# Fitting a helical minibinder to a HEPN domain surface

This site asks a binder to cover exposed hydrophobic side chains while accommodating the arginines, lysines and glutamates around them. Burying nonpolar surface is generally favorable, but stripping water from a charge is costly unless a partner takes its place.

The target is a Cthe-2314-like HEPN domain-containing protein from the Parcubacteria group, or possibly one domain of it: MQKKLNNKTLTPKQLESKIWKRLKRIDKLNFLESYAVFMGKVQIIEMALKNILINKYKYEEDRIEKWTLDGLIRELKRLKLRGDFTSLLEELKDYRNYIAHDLLADYALMKKLFGTKADRLSWKRLRQGLFIVEKTIQVHDFLMENTNAKT

The starting design is a 94-residue minibinder: MNIIKKANELFDEIEDVLRKFRELLEEFEKRYGGSSEEVKEQYKKYAIDFLDFVTRKFSSPSSPEELLSRLEKILEKLRERYKEFREFVEEMER

Structure prediction before any mutation:
Amino acid sequence: MQKKLNNKTLTPKQLESKIWKRLKRIDKLNFLESYAVFMGKVQIIEMALKNILINKYKYEEDRIEKWTLDGLIRELKRLKLRGDFTSLLEELKDYRNYIAHDLLADYALMKKLFGTKADRLSWKRLRQGLFIVEKTIQVHDFLMENTNAKT
Amino acid sequence: MNIIKKANELFDEIEDVLRKFRELLEEFEKRYGGSSEEVKEQYKKYAIDFLDFVTRKFSSPSSPEELLSRLEKILEKLRERYKEFREFVEEMER
Repeated sequence: MQKKLNNKTLTPKQLESKIWKRLKRIDKLNFLESYAVFMGKVQIIEMALKNILINKYKYEEDRIEKWTLDGLIRELKRLKLRGDFTSLLEELKDYRNYIAHDLLADYALMKKLFGTKADRLSWKRLRQGLFIVEKTIQVHDFLMENTNAKT
Repeated sequence: MNIIKKANELFDEIEDVLRKFRELLEEFEKRYGGSSEEVKEQYKKYAIDFLDFVTRKFSSPSSPEELLSRLEKILEKLRERYKEFREFVEEMER
């Protein structure tokens, strides 16, 4: 649908273009650097979710301080936070679980056996993860700006 | 307060330092026909620092201030590593 939308709407094409533009900034990084970028941005998202629970739902910081991404998403779904955002968070969680537990071990094994770089599948999964975490950041920023604008 | 925006801005600076380091390494390799063991060691130092930051040292931060402080610390360390590598390249060109 290409009908004119208001300035506060982010079309799928606009969102995708922003994501690819940001991913191009890091396209020359190697596998370990790219892995570290992904894991670092996941931690930013974890803090963002804690902030939502604290500021919107008035949770105590001590209560949720040690919650994982899984626990944060589960609680936000129970609280009926928008389904479009929680679905994206579930997708991010799946990539984080694979990348954190399987991908780095696969990379270390490949480096030991071949002495250079992770295989093509490991790069494909990591790039997909980088896309999803960036999408999550962009969607989160968009939603927070619209919430603040109404106040 | 938009903590995510501040964290993203610090992460942008981290990405910029990583890109500058990568570009300088590529320039060096082109000029000297490959990487020496010394260049590989310098690269390993900064890669290990960044990876340690996000994997072993960086359990989930307890507060927004802790997240931002950790990002600032790794950015400063990466900038220091870049400066060391730039100086190393300049000495070899002398």

Structures and outcomes alike are computed rather than measured, with each effect drawn from a comparison of predicted interfaces.

At the start, the binder's first helix sets I4, F11 and L18 against the target and offers D12, E15, D16 and E26 to its basic residues. The second helix, the following loop and the beginning of the third helix complete the interface. Each mutant is built on and compared with the best design so far, called the baseline. Residues belong to the binder unless marked as the target's.

## Y to L at position 43, F to Y at position 58

Versus the baseline, this double mutant is predicted to bind about equally well. In helix 2, Y43 rests against target E33 and hydrogen-bonds to it, whereas leucine finds no lasting partner. In the loop, the ring at 58 trades target Q43 for target M39. New contacts from R22 to target N30 and from V54 to target M39 may offset the lost bond. Neither mutation is kept.

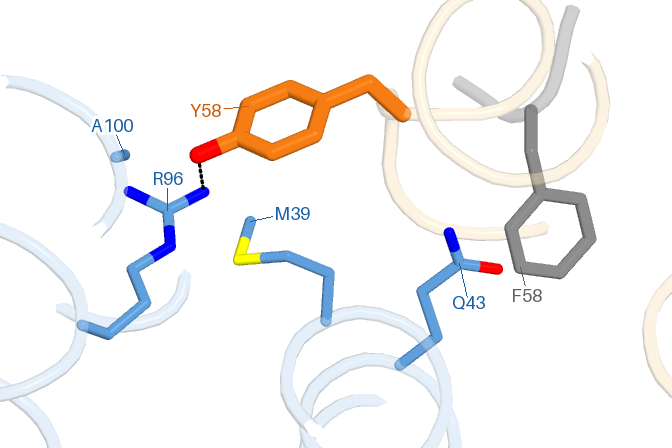
F to Y at position 58 near target M39, Q43, R96 and A100, with the old side chain gray, the new one orange and target residues blue. Dashes in these pictures mark polar contacts in a single prediction; only those that persist from model to model count as bonds in the text.

## F to Y at position 11, R to K at position 19, E to K at position 26

Introduce these mutations and what you get is a large decline in predicted binding. In the baseline, F11 lies across target V37, G40, K41 and I44, R19 sits near the like-charged target R25, and E26 pairs with target K28.

The mutant cannot be placed reliably, so its contacts are unknown. Burying a hydroxyl at 11 or reversing the charge at 26 could each be costly. The baseline stands.

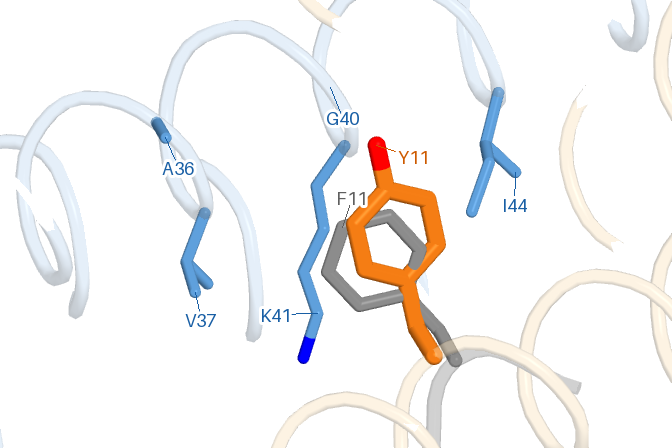
F to Y at position 11, with target A36, V37, G40, K41 and I44.

## F to L at position 11, E to D at position 15, T to G at position 55

The modelled effect of this trio on binding, judged against the baseline, is a large reduction. Besides altering F11, it shortens the acid that forms salt bridges with target R25 and K41 and removes the side chain touching target Y35. No dependable pose emerges. All three replacements offer less reach, and glycine may also loosen helix 2, so the cause could be shared. All are dropped.

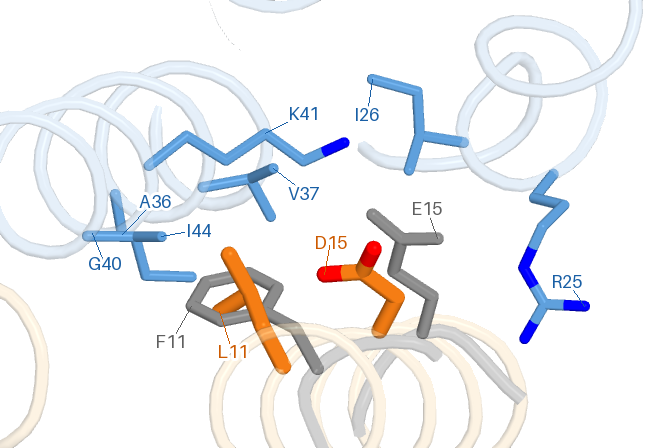
F to L at position 11 and E to D at position 15, with target residues including R25, V37, K41 and I44.

## I to E at position 3, F to L at position 11

Relative to the baseline, this pair is predicted to bind worse. I3 has no consistent target contact to lose, which puts more suspicion on position 11, although the mutant's pose is uncertain. Leucine is hydrophobic, but it may not cover the surface over target G40 as a broad, flat ring does. The starting design remains the baseline.

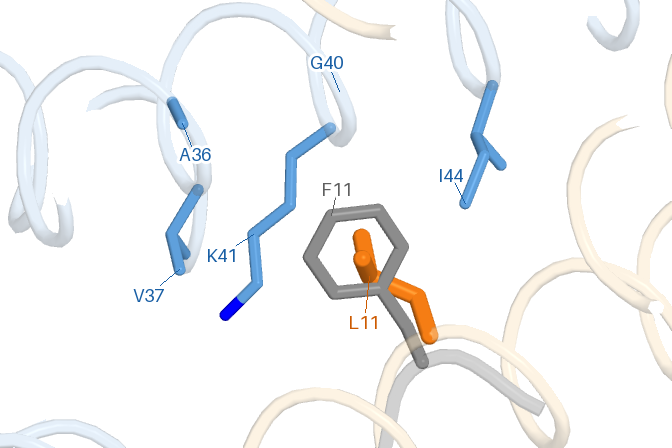
F to L at position 11, with target A36, V37, G40, K41 and I44.

## L to A at position 51

With L to A at position 51, the predicted grip on the target is about as tight as before. Alanine still reaches target L32, suggesting that leucine's extra bulk adds little here. The salt bridge from E26 to target K28 and the contact from F50 to target V37 disappear at no evident cost. The baseline keeps leucine.

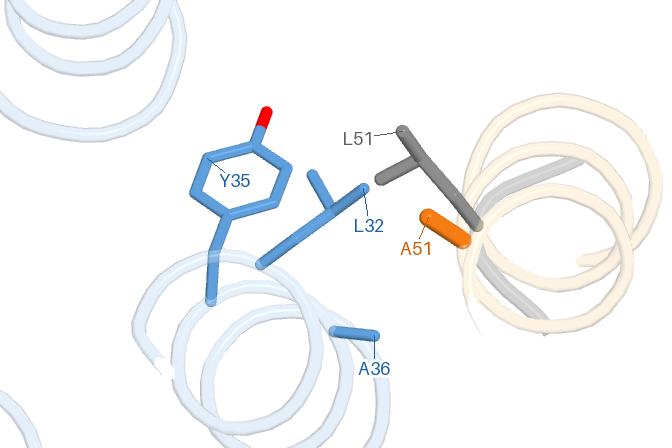
L to A at position 51, with target L32, Y35 and A36.

## E to D at position 15, Y to H at position 43, L to E at position 51

Note that these mutations are expected to weaken the complex greatly. The original residues meet target R25, I26 and K41 (E15), target E33 (Y43) and target L32 (L51), but their replacements cannot be located with confidence. Positions 43 and 51 have tolerated other changes, making the shorter acid at 15 a suspect. A charge beside the nonpolar target L32 could also hurt. The set is discarded.

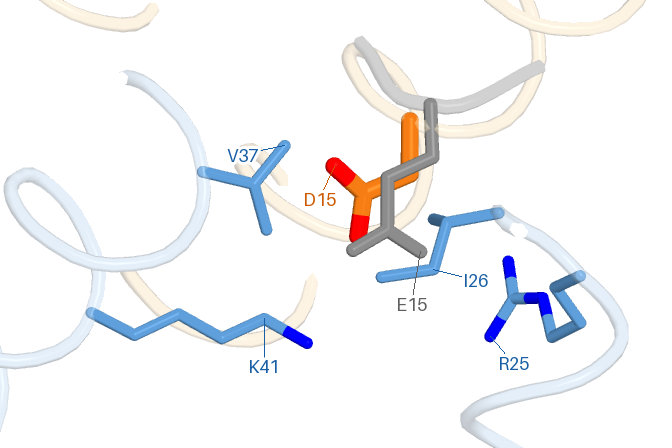
E to D at position 15, with target R25, I26, V37 and K41.

## E to D at position 15, L to I at position 18

Versus the baseline, this pair is computed to bind far worse. Both changes look conservative, yet no convincing bound arrangement remains. Aspartate is one methylene shorter than glutamate and may fail to span target R25 and K41. Isoleucine branches closer to the backbone and could disturb the contact L18 makes with target L29. Neither carries forward.

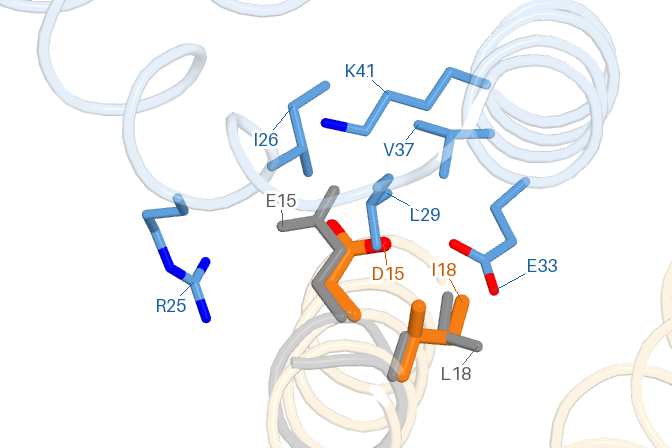
E to D at position 15 and L to I at position 18, with target residues including R25, I26, L29 and K41.

## I to M at position 3, N to F at position 8, E to K at position 15

Make these three changes and you get a steep drop in predicted binding. In the baseline, I3 has no stable partner and N8 only grazes target I44, I137 and D141. The mutant's placement is unresolved, but lysine at 15 would plausibly repel target R25 and K41. Crowding by the ring at 8 is also possible. The baseline is unchanged.

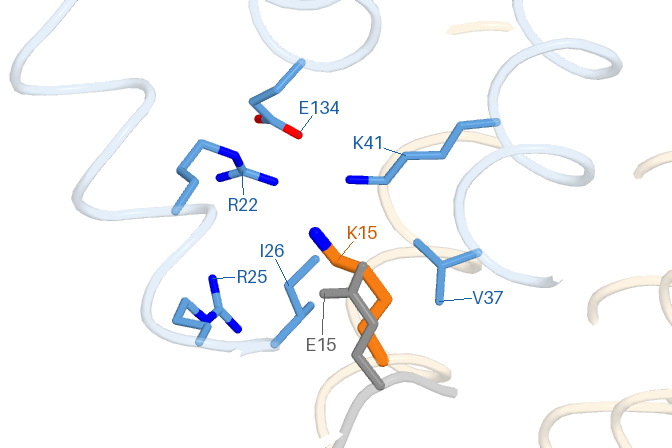
E to K at position 15, with target residues including R22, R25, K41 and E134.

## L to F at position 71

The effect of L to F at position 71 on predicted binding, judged against the baseline, is an improvement. Leucine at this helix 3 position makes no sustained target contact, while phenylalanine reaches target I44, which F11 also touches. The larger ring probably extends that hydrophobic cluster.

L67 also gains target Q43, and R22 gains target N30. The improvement comes despite losing the E26 salt bridge and the packing of Y43 on target E33 and F50 on target V37. This mutant becomes the baseline.

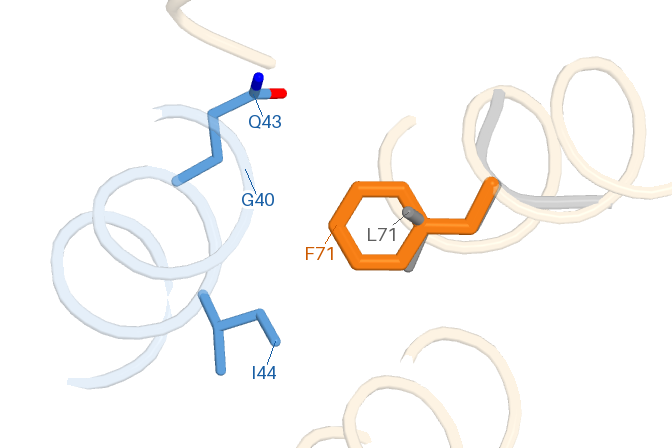
L to F at position 71, with target G40, Q43 and I44.

## I to D at position 4, F to Y at position 71

Relative to the new baseline, this pair is expected to bind far worse. I4 nestles against target M47, A48 and H140. Aspartate keeps only target A48, though it adds a hydrogen bond to target N51. Y71 still touches target I44 and bonds to the backbone of target G40, while L51 loses target L32. The new hydrogen bonds apparently cannot repay the lost packing and the cost of burying polar groups. I4 and F71 stay.

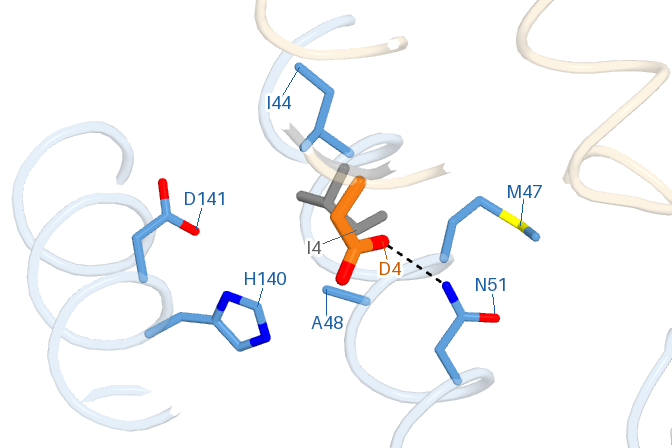
I to D at position 4, with target residues including M47, A48, N51 and H140.

## D to E at position 12, P to N at position 64

This mutant's modelled grip on the target is tighter than before. E12 retains the salt bridge to target R22 and a backbone hydrogen bond with target R25, but gives up the salt bridge to the latter. At the start of helix 3, N64 preserves proline's contact with target M47 and adds a hydrogen bond to target N51. S62 loses target E65.

The amide's new bond is a plausible source of the gain, although neither mutation is tested alone. Both enter the baseline.

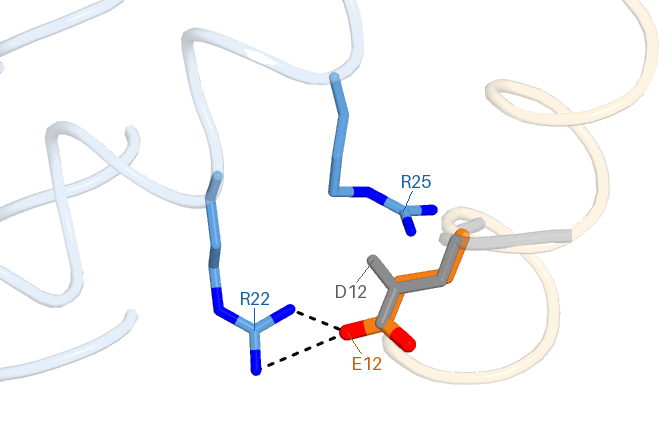
D to E at position 12, with target R22 and R25.

## I to T at position 48

Note that I to T at position 48 is expected to leave the complex about as strong as it was. Neither side chain at this helix 2 position engages the target consistently, which probably explains the tolerance. S62 regains target E65 without clear benefit, and the mutation is not retained.

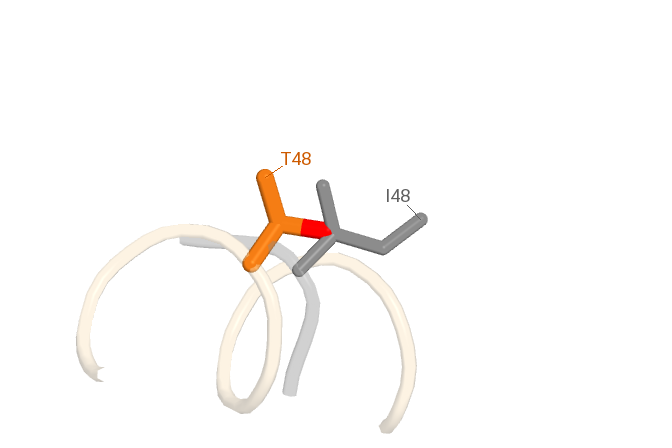
I to T at position 48, with no target residue close enough to be drawn.

## I to T at position 4, S to Y at position 60

Versus the baseline, this pair is predicted to bind worse. T4 keeps target H140 but loses target M47 and A48. In the loop, S60 hydrogen-bonds to target K50 and the backbone of target W67 while touching target T68. Tyrosine merely brushes target K66 and W67, and P61 loses target Q43. Threonine may be too small and polar for one site, and tyrosine too bulky for the other. Both are dropped.

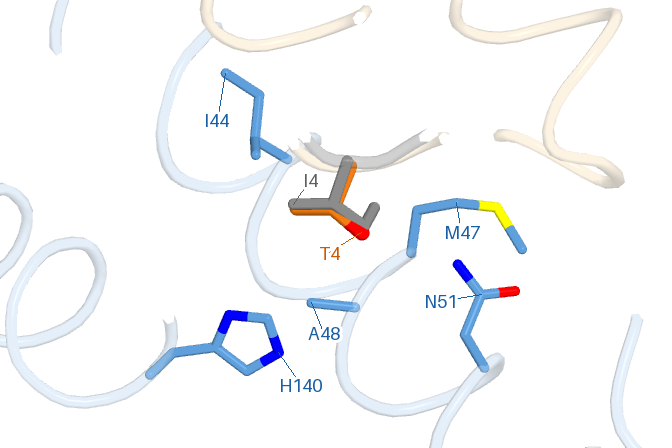
I to T at position 4, with target I44, M47, A48, N51 and H140.

## P to A at position 61, S to K at position 62, F to M at position 88

Introduce this trio and the result is a decline in computed binding. P61 lies against target Q43 and M47 and makes a backbone hydrogen bond with target K50, whereas alanine makes only glancing contacts. Position 62 stays marginal, and position 88 has no regular target contact either way.

The bond from S60 to target K50 and the contact from N8 to target I44 also vanish. Proline's rigidity may help organize the loop, though an effect of M88 on the fold cannot be excluded. The baseline holds.

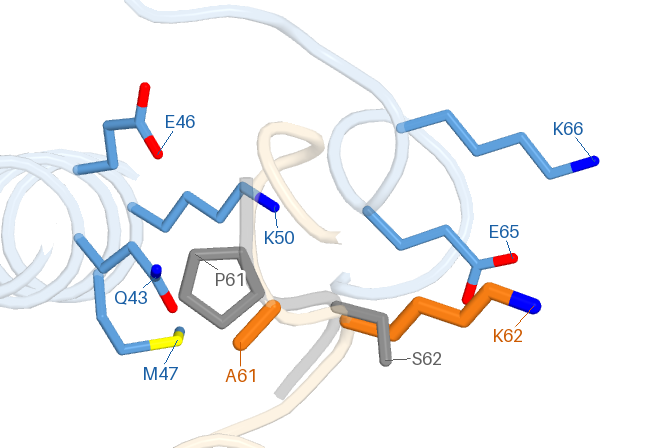
P to A at position 61 and S to K at position 62, with target residues including Q43, M47, K50 and E65.

## S to Q at position 59

The predicted effect of S to Q at position 59, judged against the baseline, is roughly neutral. Serine only skims target Q43 and E46, and glutamine forms no persistent contact, so little seems to be at stake at this loop position. Serine stays.

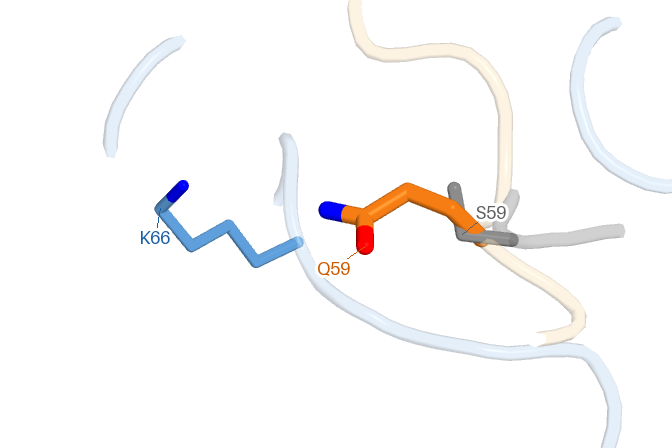
S to Q at position 59, with target K66.

## A to V at position 47, T to I at position 55, S to K at position 62

Relative to the baseline, this trio is predicted to bind better. A47 hardly reaches target L32, while valine settles against target E33. T55 has no steady contact in this baseline, but isoleucine covers target L32, Y35 and A36. K62 remains peripheral.

E15 adds target V37 and L51 adds target E33, while F50 and V54 release target A36 and R22 releases target N30. Fuller nonpolar packing along helix 2 is a reasonable explanation, though no single mutation can be credited. All three are kept.

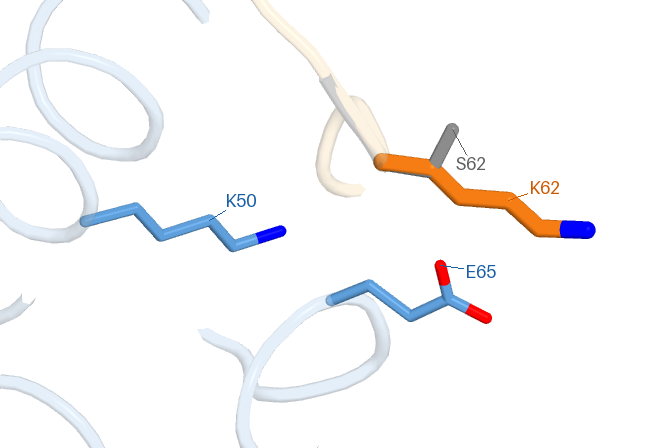
S to K at position 62, with target K50 and E65.

## What the target wants from a binder

That last mutant is the overall best and is predicted to bind far better than the start. It carries E12, V47, I55, K62, N64 and F71: MNIIKKANELFEEIEDVLRKFRELLEEFEKRYGGSSEEVKEQYKKYVIDFLDFVIRKFSSPKSNEELLSRFEKILEKLRERYKEFREFVEEMER

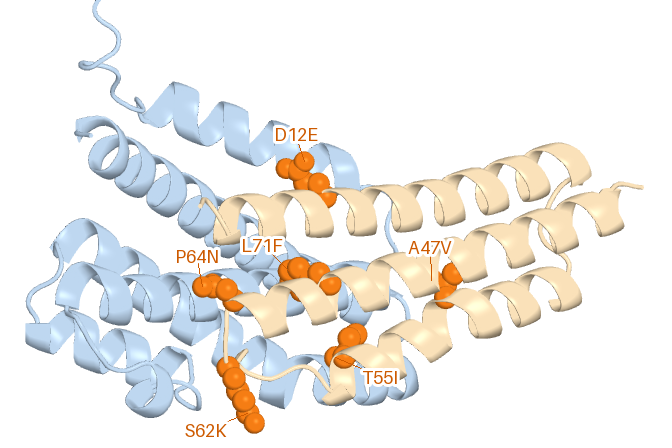
The final complex, with the target pale blue, the binder pale orange and side chains that differ from the start as orange spheres.

The predictions favor a hydrophobic center, with phenylalanines at 11 and 71 around target I44 and isoleucine at 4 against target M47, A48 and H140. Of these, only F71 has its benefit isolated. They also favor, as part of a combined change, branched nonpolar residues at 47 and 55 facing the target helix from L32 to A36.

Around that center, the modelled interface uses acids at 12, 15 and 16 to meet target R22, R25 and K41, with glutamate the apparent preference at 15. Small, polar S60, rigid P61 and the amide of N64 supply hydrogen bonds around target K50 and N51. Positions 48, 51 and 59 each tolerate the single mutation tried.

The predictions argue against shortening or reversing the charge of E15, replacing F11 with leucine or tyrosine, making position 4 polar, or disturbing S60 and P61. Each of those warnings comes from mutants with several changes, so the ones that recur, at positions 4, 11 and 15, deserve the most weight.